Student: The target is a cupin from a Gammaproteobacteria bacterium: MMNLFDNANLRWKRFTGNHHFNYPIDYESALLGARDDGHVDLLYRWAPNAYCHFHKHTAITTSLVLEGELHVMDIDPKTGEETQTKVRRPGDYACKLPGDVHMEKGGPEGALVLFNLFTKDGSLAETLSDEGQVLSESTIDQILRGKPSR

The starting design is a 67-residue minibinder: DFFDLSEEEIEKLFEENGPDFLYELRKELRKFFEKRPKIGISKIKFFISIQIVLYKFGFSFSEILSN

Structure prediction before any mutation:
Amino acid sequence: MMNLFDNANLRWKRFTGNHHFNYPIDYESALLGARDDGHVDLLYRWAPNAYCHFHKHTAITTSLVLEGELHVMDIDPKTGEETQTKVRRPGDYACKLPGDVHMEKGGPEGALVLFNLFTKDGSLAETLSDEGQVLSESTIDQILRGKPSR
Amino acid sequence: DFFDLSEEEIEKLFEENGPDFLYELRKELRKFFEKRPKIGISKIKFFISIQIVLYKFGFSFSEILSN
Repeated sequence: MMNLFDNANLRWKRFTGNHHFNYPIDYESALLGARDDGHVDLLYRWAPNAYCHFHKHTAITTSLVLEGELHVMDIDPKTGEETQTKVRRPGDYACKLPGDVHMEKGGPEGALVLFNLFTKDGSLAETLSDEGQVLSESTIDQILRGKPSR
Repeated sequence: DFFDLSEEEIEKLFEENGPDFLYELRKELRKFFEKRPKIGISKIKFFISIQIVLYKFGFSFSEILSN
């Protein structure tokens, strides 16, 4: 039996902030699998009330909230202003297209979210500075080799 | 059982029924998650299959999802 939720068998990578980020970042990701056709399946787990990095999707991304709540703050890429906040609950599916820019935050009990990403060129996402400048790129090669996607 | 559908069966249902199957899927998912269940490996495999098929048809269904 595949043991996807046993901590001993899933390789969780934790991401936290540093002095360059003025919001609390605390989340983990775990690779579930990658297919030859460009699909990657990931679990993401947010600590309570903590954020992921500000980012821009470069792969088509579908997601399903499994536990907790995920708060999504859409950001206008031209102005940097938050345009809408959505709360996603267990069972909510969403699809994000390449170019979408947002931040996500775990709710009061955190969040567990199942992601599927599709990429034709290997690019998955870009981490952005507060000013919208690309700081790093996440790629399928990096995830398969276990390197951080900051 | 709805959660026992294979990826191929899910794809066929989307091809044949489109928005009607998406509505039924959302309804069944809401029932399932309302009970705050423990989610085992078989359900994760089903959800992965759903996400892959939704992704394949995502552009054609994105207008329905946003409506």

Where do they meet?

Tutor: On a largely hydrophobic face of the target's strands, including L64, L66, Y93 and L114, bordered by the polar R35, H39, D41 and N116. The binder lays helix 3 across it, with further contacts from helices 1 and 2 and a loop. All structures and outcomes here are computed, not measured. Each trial makes substitutions in the baseline, the best design so far.

Student: Tell me what I48K with Q51Y does to affinity for the target.

Tutor: Lowers it, by prediction. In the baseline's helix 3, I48 rests on target L32, D41 and L114, while Q51 meets target Y93, L114 and N116 and hydrogen-bonds to the L114 backbone. The variant has no reliable pose. Burying a charge or crowding the interface with a ring could each be responsible.

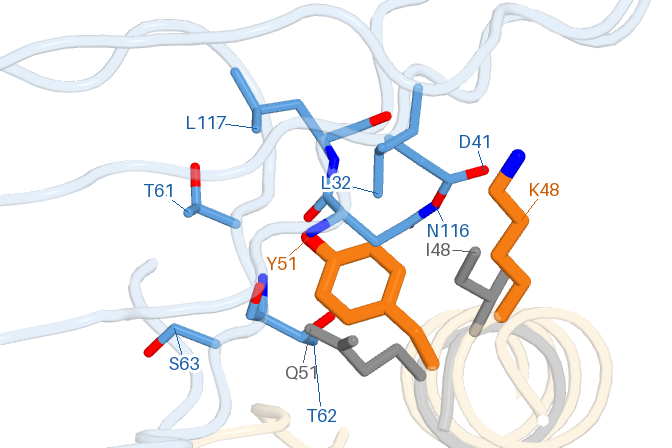
I48K and Q51Y on the earlier pose near target L32, D41 and N116, with old side chains gray, new ones orange and target residues blue. In every panel, a dashed line is a polar contact in that particular model; the text goes by what most predictions agree on, which may be fewer bonds.

Student: Is binding preserved with E7D and F47I?

Tutor: No, predicted binding is reduced. E7 in helix 1 forms a salt bridge with target R35, and F47 in helix 3 covers target L64 and L66. The variant's placement is uncertain, but both replacements have less reach and may fall short of those partners.

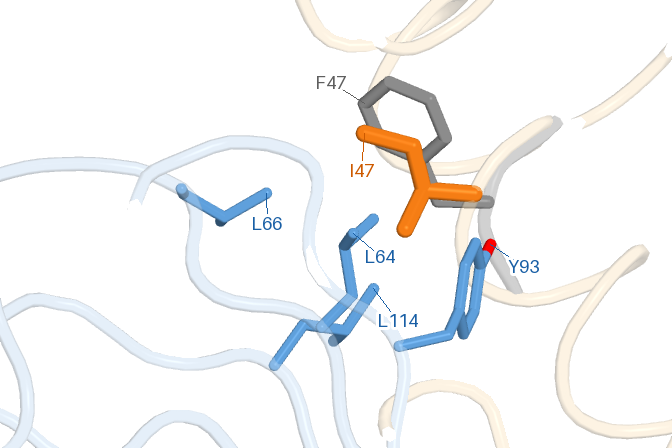
F47I on the earlier pose, near target L64, L66, Y93 and L114.

Student: Does F33H weaken or strengthen the binder's grip?

Tutor: Greatly weakens it, in the prediction. F33 in helix 2 lies against target L66, P90 and G91. Histidine keeps a ring but gives no dependable pose, perhaps because it is too small and polar for this patch.

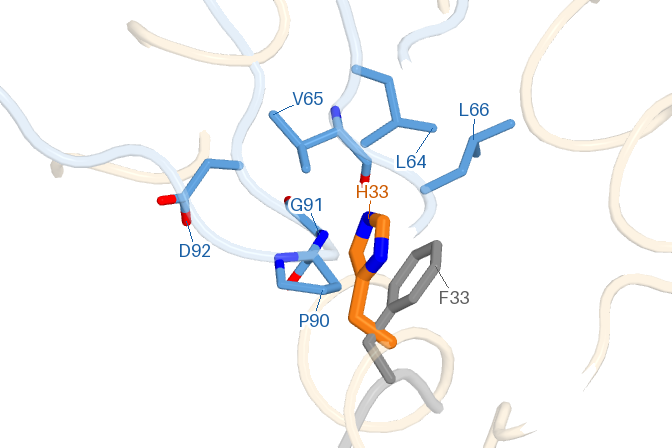
F33H on the earlier pose, beside target L66, P90 and G91.

Student: Tell me what I50S does to affinity.

Tutor: Lowers predicted affinity sharply. I50 in helix 3 leans on target Y93, and with serine the binder cannot be placed reliably. A small hydroxyl side chain probably gives up that hydrophobic packing, and may also destabilize the helix.

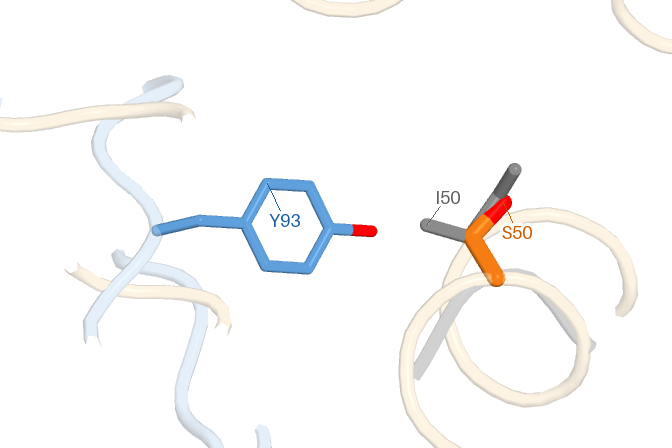
I50S on the earlier pose, beside target Y93.

Student: Is binding preserved in the F33D variant?

Tutor: No, it is predicted to fall steeply. No clear pose emerges. Aspartate would bring a charge to target L66, P90 and G91, which likely offer little compensation for stripping away its water.

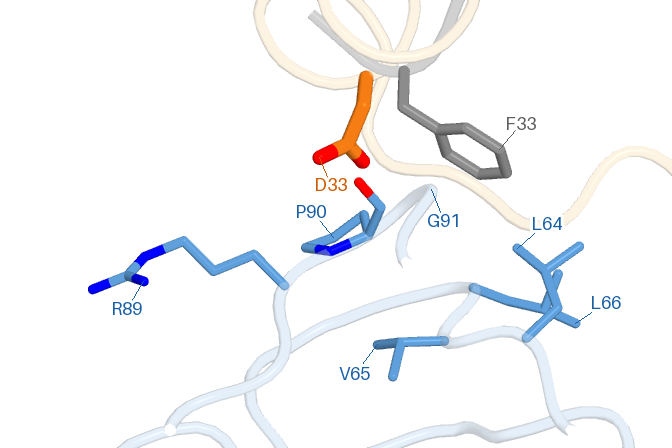
F33D on the earlier pose, near target L66, R89, P90 and G91.

Student: Do F33N and Y55W together weaken or strengthen the grip?

Tutor: They weaken the modelled grip greatly, leaving the pose unresolved. Asparagine removes the ring facing target L66 and P90, while tryptophan enlarges the helix 3 residue touching target H39 and F118. The earlier polar substitutions at binder position 33 suggest F33N could suffice, so tryptophan's effect is unknown.

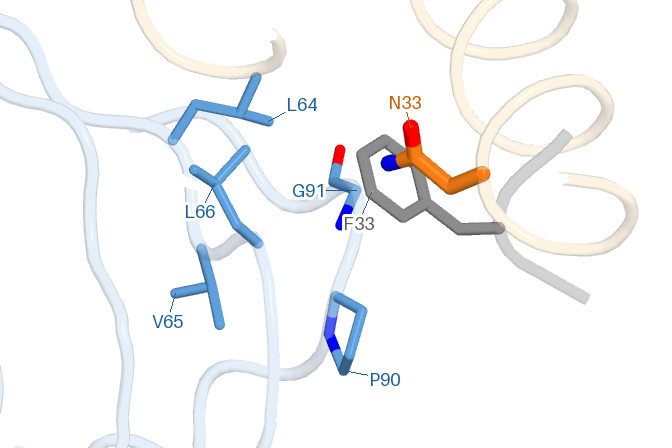
F33N on the earlier pose, beside target L66, P90 and G91.

Student: Tell me what Y55R with F61Y does to affinity.

Tutor: Raises predicted affinity, and both enter the baseline. R55 lies against target H39 and F118, just as tyrosine does. Position 61, in helix 4, has no consistent target contact with either ring. These contacts don't explain the gain, and neither substitution can take the credit alone.

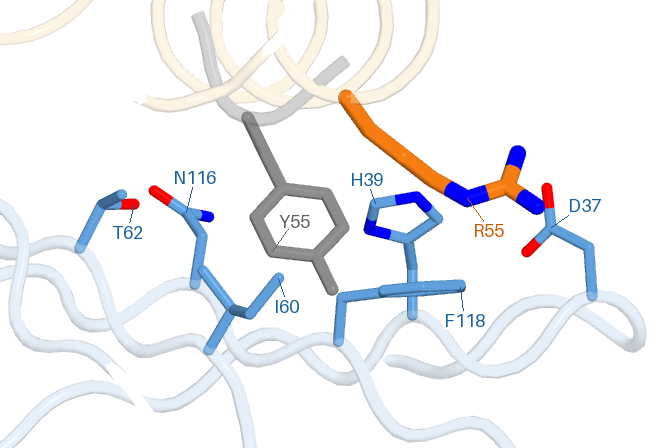
Y55R among target D37, H39, N116 and F118.

Student: Is binding preserved with K45Q?

Tutor: No, computed binding is greatly reduced, with no trustworthy pose. K45 sits in helix 3 without a lasting target contact, so the contacts offer no explanation. Its charge might matter at longer range or within the binder.

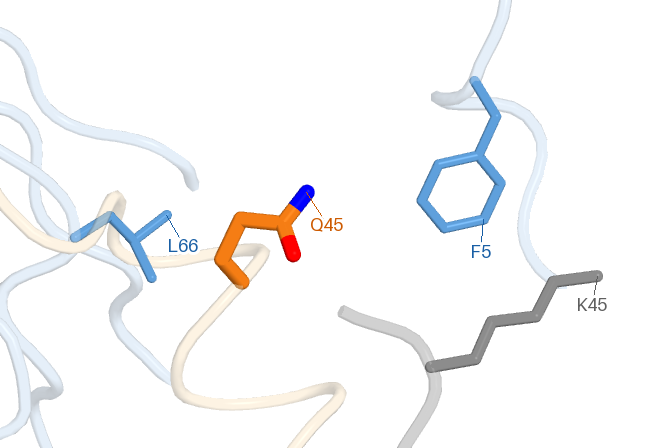
K45Q on the earlier pose, with target F5 and L66.

Student: Does I44Q with K45R weaken or strengthen the grip?

Tutor: Weakens it greatly, by prediction. I44 in helix 3 nestles against target L4, F5 and L114, hydrophobic surroundings that probably suit an amide poorly. Arginine keeps the charge at binder position 45 but changes its shape. The variant has no settled pose, and either substitution could contribute.

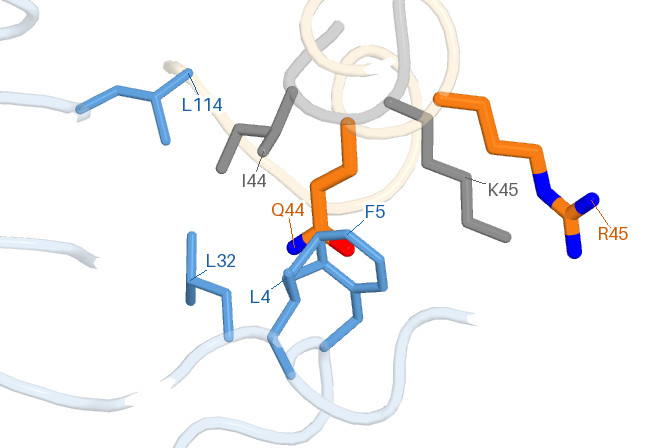
I44Q and K45R on the earlier pose, near target L4, F5, L32 and L114.

Student: Tell me what S42K does to affinity.

Tutor: Lowers expected affinity a great deal. Neither side chain at this helix 3 position steadily touches the target, yet the binder shifts. Its I39 gains a backbone hydrogen bond to target E67 and its I48 reaches target L32, while its I52 and L54 leave target H39 and Y93, respectively. The effect appears indirect.

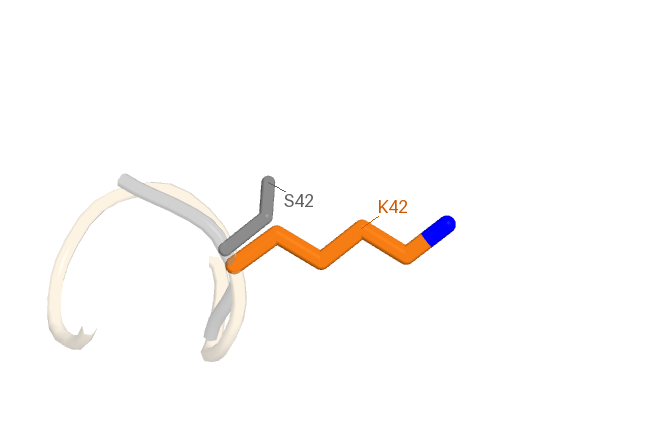
S42K, with the old binder laid onto the new pose and no target residue close enough to draw.

Student: Is binding preserved in the K45H variant?

Tutor: No, the prediction is far weaker, and the pose is uncertain. As with glutamine, there is no steady lysine contact to lose. Both replacements are mostly neutral, which fits a role for charge without proving it.

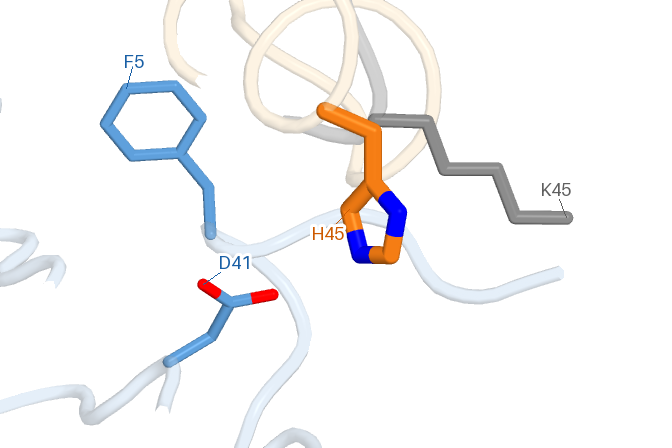
K45H with target F5 and D41.

Student: Do F47Y and I52V weaken or strengthen the grip?

Tutor: They weaken the predicted grip severely, and no reliable pose remains. Tyrosine adds a hydroxyl where F47 meets target L64 and L66, and valine shortens the helix 3 side chain touching target R35 and H39. A buried polar group or lost packing could each be costly.

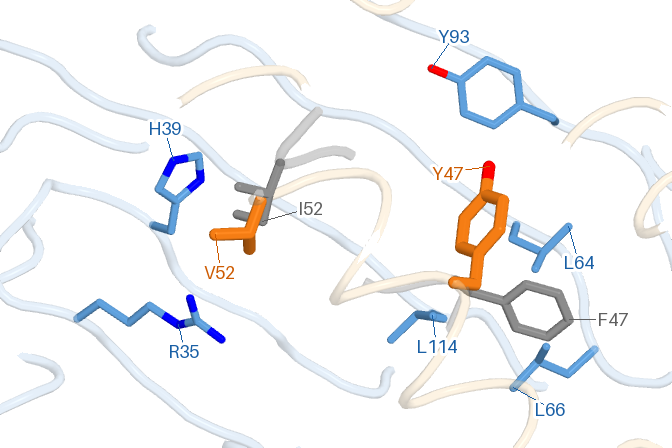
F47Y and I52V with target R35, H39, L64 and L66.

Student: Tell me what I48V does to affinity.

Tutor: Raises predicted affinity greatly, so V48 joins the baseline. I48 touches target D41 and L114, whereas valine touches target F5 and L114 in a shifted pose. Binder I41 gains target L10, binder I44 gains target L32, and binder I39 makes a backbone hydrogen bond to target E67. The binder gives up E7's salt bridge and I52's packing against target R35 and H39. Trimming one carbon plausibly lets helix 3 settle better onto the hydrophobic surface.

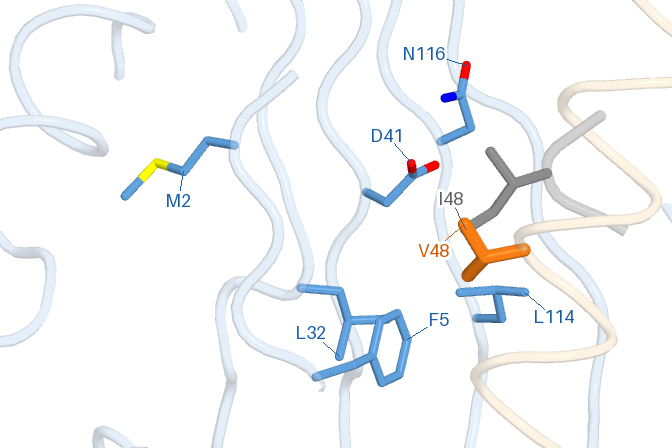
I48V among target F5, L32, D41 and L114.

Student: Is binding preserved with L65F and N67S?

Tutor: No, modelled binding is much reduced. Binder L65 in helix 4 only grazes target L64, G91 and Y93, while phenylalanine packs against that tyrosine. The binder's terminal residue 67 has no steady contact either way. Elsewhere, binder I44 trades target L32 for L66, binder V48 and I52 gain target D41 and R35, and binder Q51 loses a hydrogen bond to target D41. Leaving that carboxylate beside valine without its partner may be the cost.

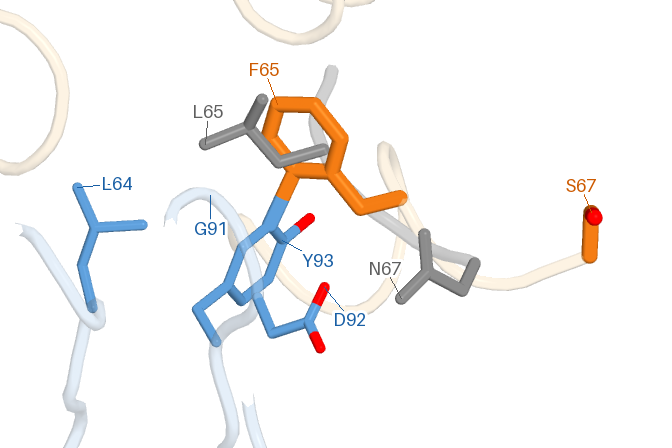
L65F and N67S with target L64, G91 and Y93.

Student: Does F33M with K45Y weaken or strengthen the grip?

Tutor: Weakens it greatly in the prediction, with no convincing pose. Flexible methionine replaces the flat ring against target L66, P90 and G91. In this baseline K45 rests on target F5, so tyrosine may disturb a contact too. Their effects can't be separated.

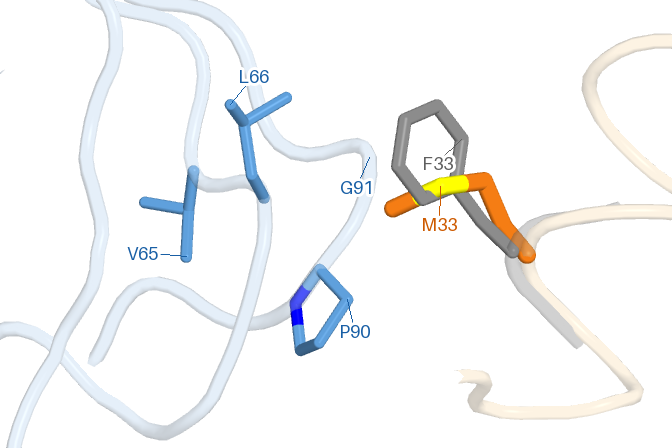
F33M on the earlier pose, beside target L66, P90 and G91.

Student: Tell me what I41V with R55N does to affinity.

Tutor: Lowers computed affinity. N55 keeps the contact with target H39, hydrogen-bonds to target N116 and removes a positive charge near target R35, all seemingly helpful. But V41 in helix 3 touches target L4 in place of F5 and L10. The pose shifts, with binder I44 losing target L32 and L43, and binder V48 losing target F5. The lost hydrophobic packing probably outweighs the polar gains.

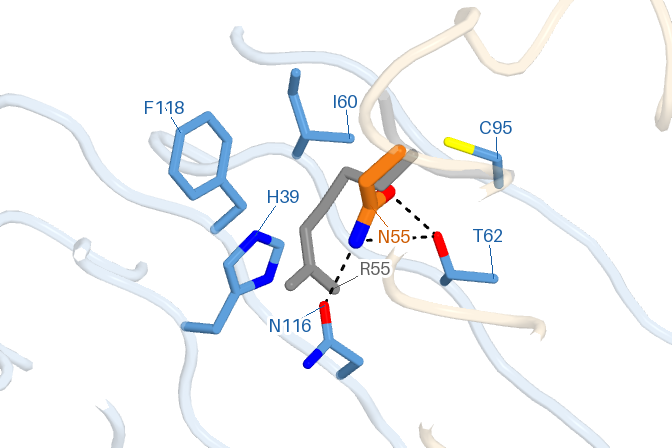
R55N near target H39, N116 and F118, with the old binder laid onto the new pose.

Student: Is binding preserved with F33W and I39T?

Tutor: No, it is predicted to drop sharply, and the placement is unclear. Tryptophan may be too bulky for F33's spot against target L66, P90 and G91. I39, in the binder's loop, lies against target L66 and E67. Threonine could keep the backbone hydrogen bond there but offers less hydrophobic surface.

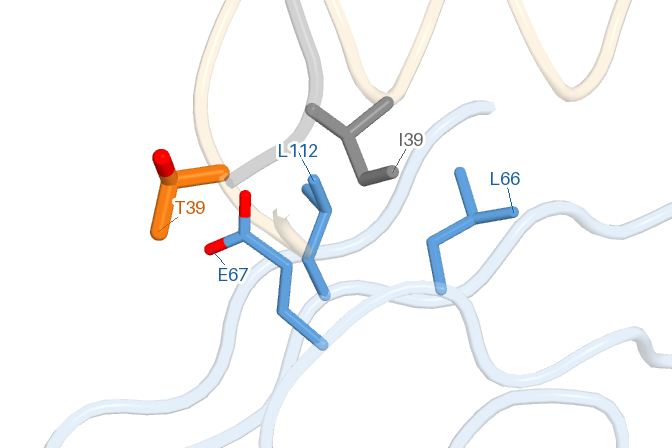
I39T on the earlier pose, near target L66, E67 and L112.

Student: Do F33R and Y61F weaken or strengthen the grip?

Tutor: They weaken the expected grip greatly, without a dependable pose. Arginine brings charge to the patch around target L66 and P90. Binder Y61 now contacts target L64 and Y93, and phenylalanine removes only its hydroxyl. Earlier trials make F33R the likelier cause, though it isn't isolated here.

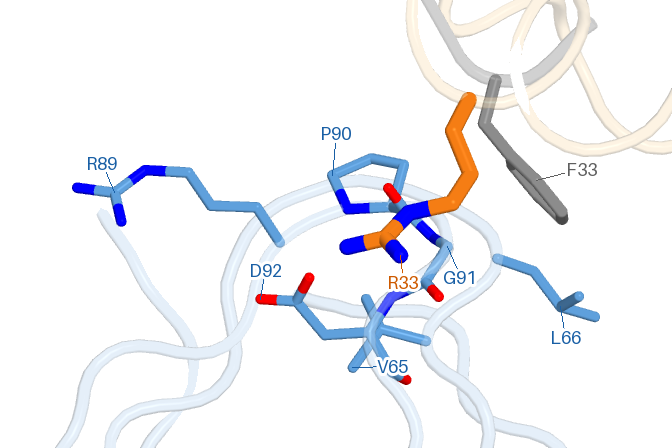
F33R on the earlier pose, near target L66, R89, P90 and D92.

Student: Which design is best overall?

Tutor: The one carrying I48V, Y55R and F61Y, with a confidently modelled interface and far better predicted binding than the start: DFFDLSEEEIEKLFEENGPDFLYELRKELRKFFEKRPKIGISKIKFFVSIQIVLRKFGFSYSEILSN

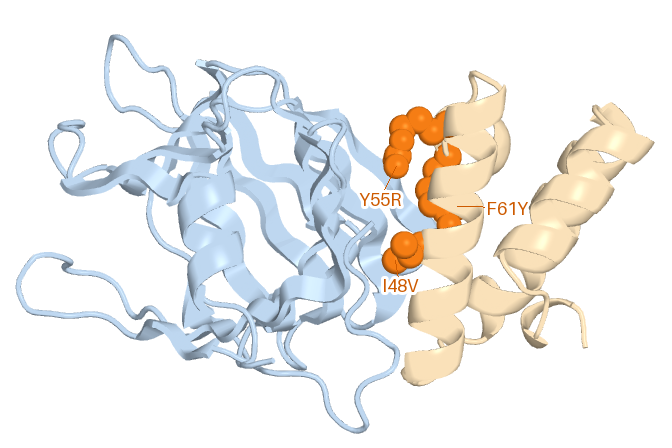
The whole final complex, with the target pale blue, the binder pale orange, and the I48V, Y55R and F61Y side chains as orange spheres.

Student: What does this target want from a binder?

Tutor: The predictions favor closely fitted hydrophobic packing. Binder F33, I39 and F47 gather around target L66, while binder I41, I44 and V48 cover the patch formed by target F5, L10, L32, L43 and L114. Single substitutions give the firmest lessons: phenylalanine over histidine or aspartate at 33, valine over isoleucine at 48, and isoleucine over serine at 50.

Around that core, the favored design hydrogen-bonds through I39 to target E67 and through Q51 to target D41. Its Y61 and S62 lie against target Y93, and its R55 against target H39. R55 and Y61 are supported only as a pair, and the arginine sits close to the like charge of target R35.

The predictions disfavor polar or charged groups in the hydrophobic core, and replacing K45 or putting lysine at 42, although the contacts give little warning of either. Resizing binder residues 33, 41, 47 or 65 also fares poorly, but that evidence comes partly or wholly from paired substitutions and deserves more caution.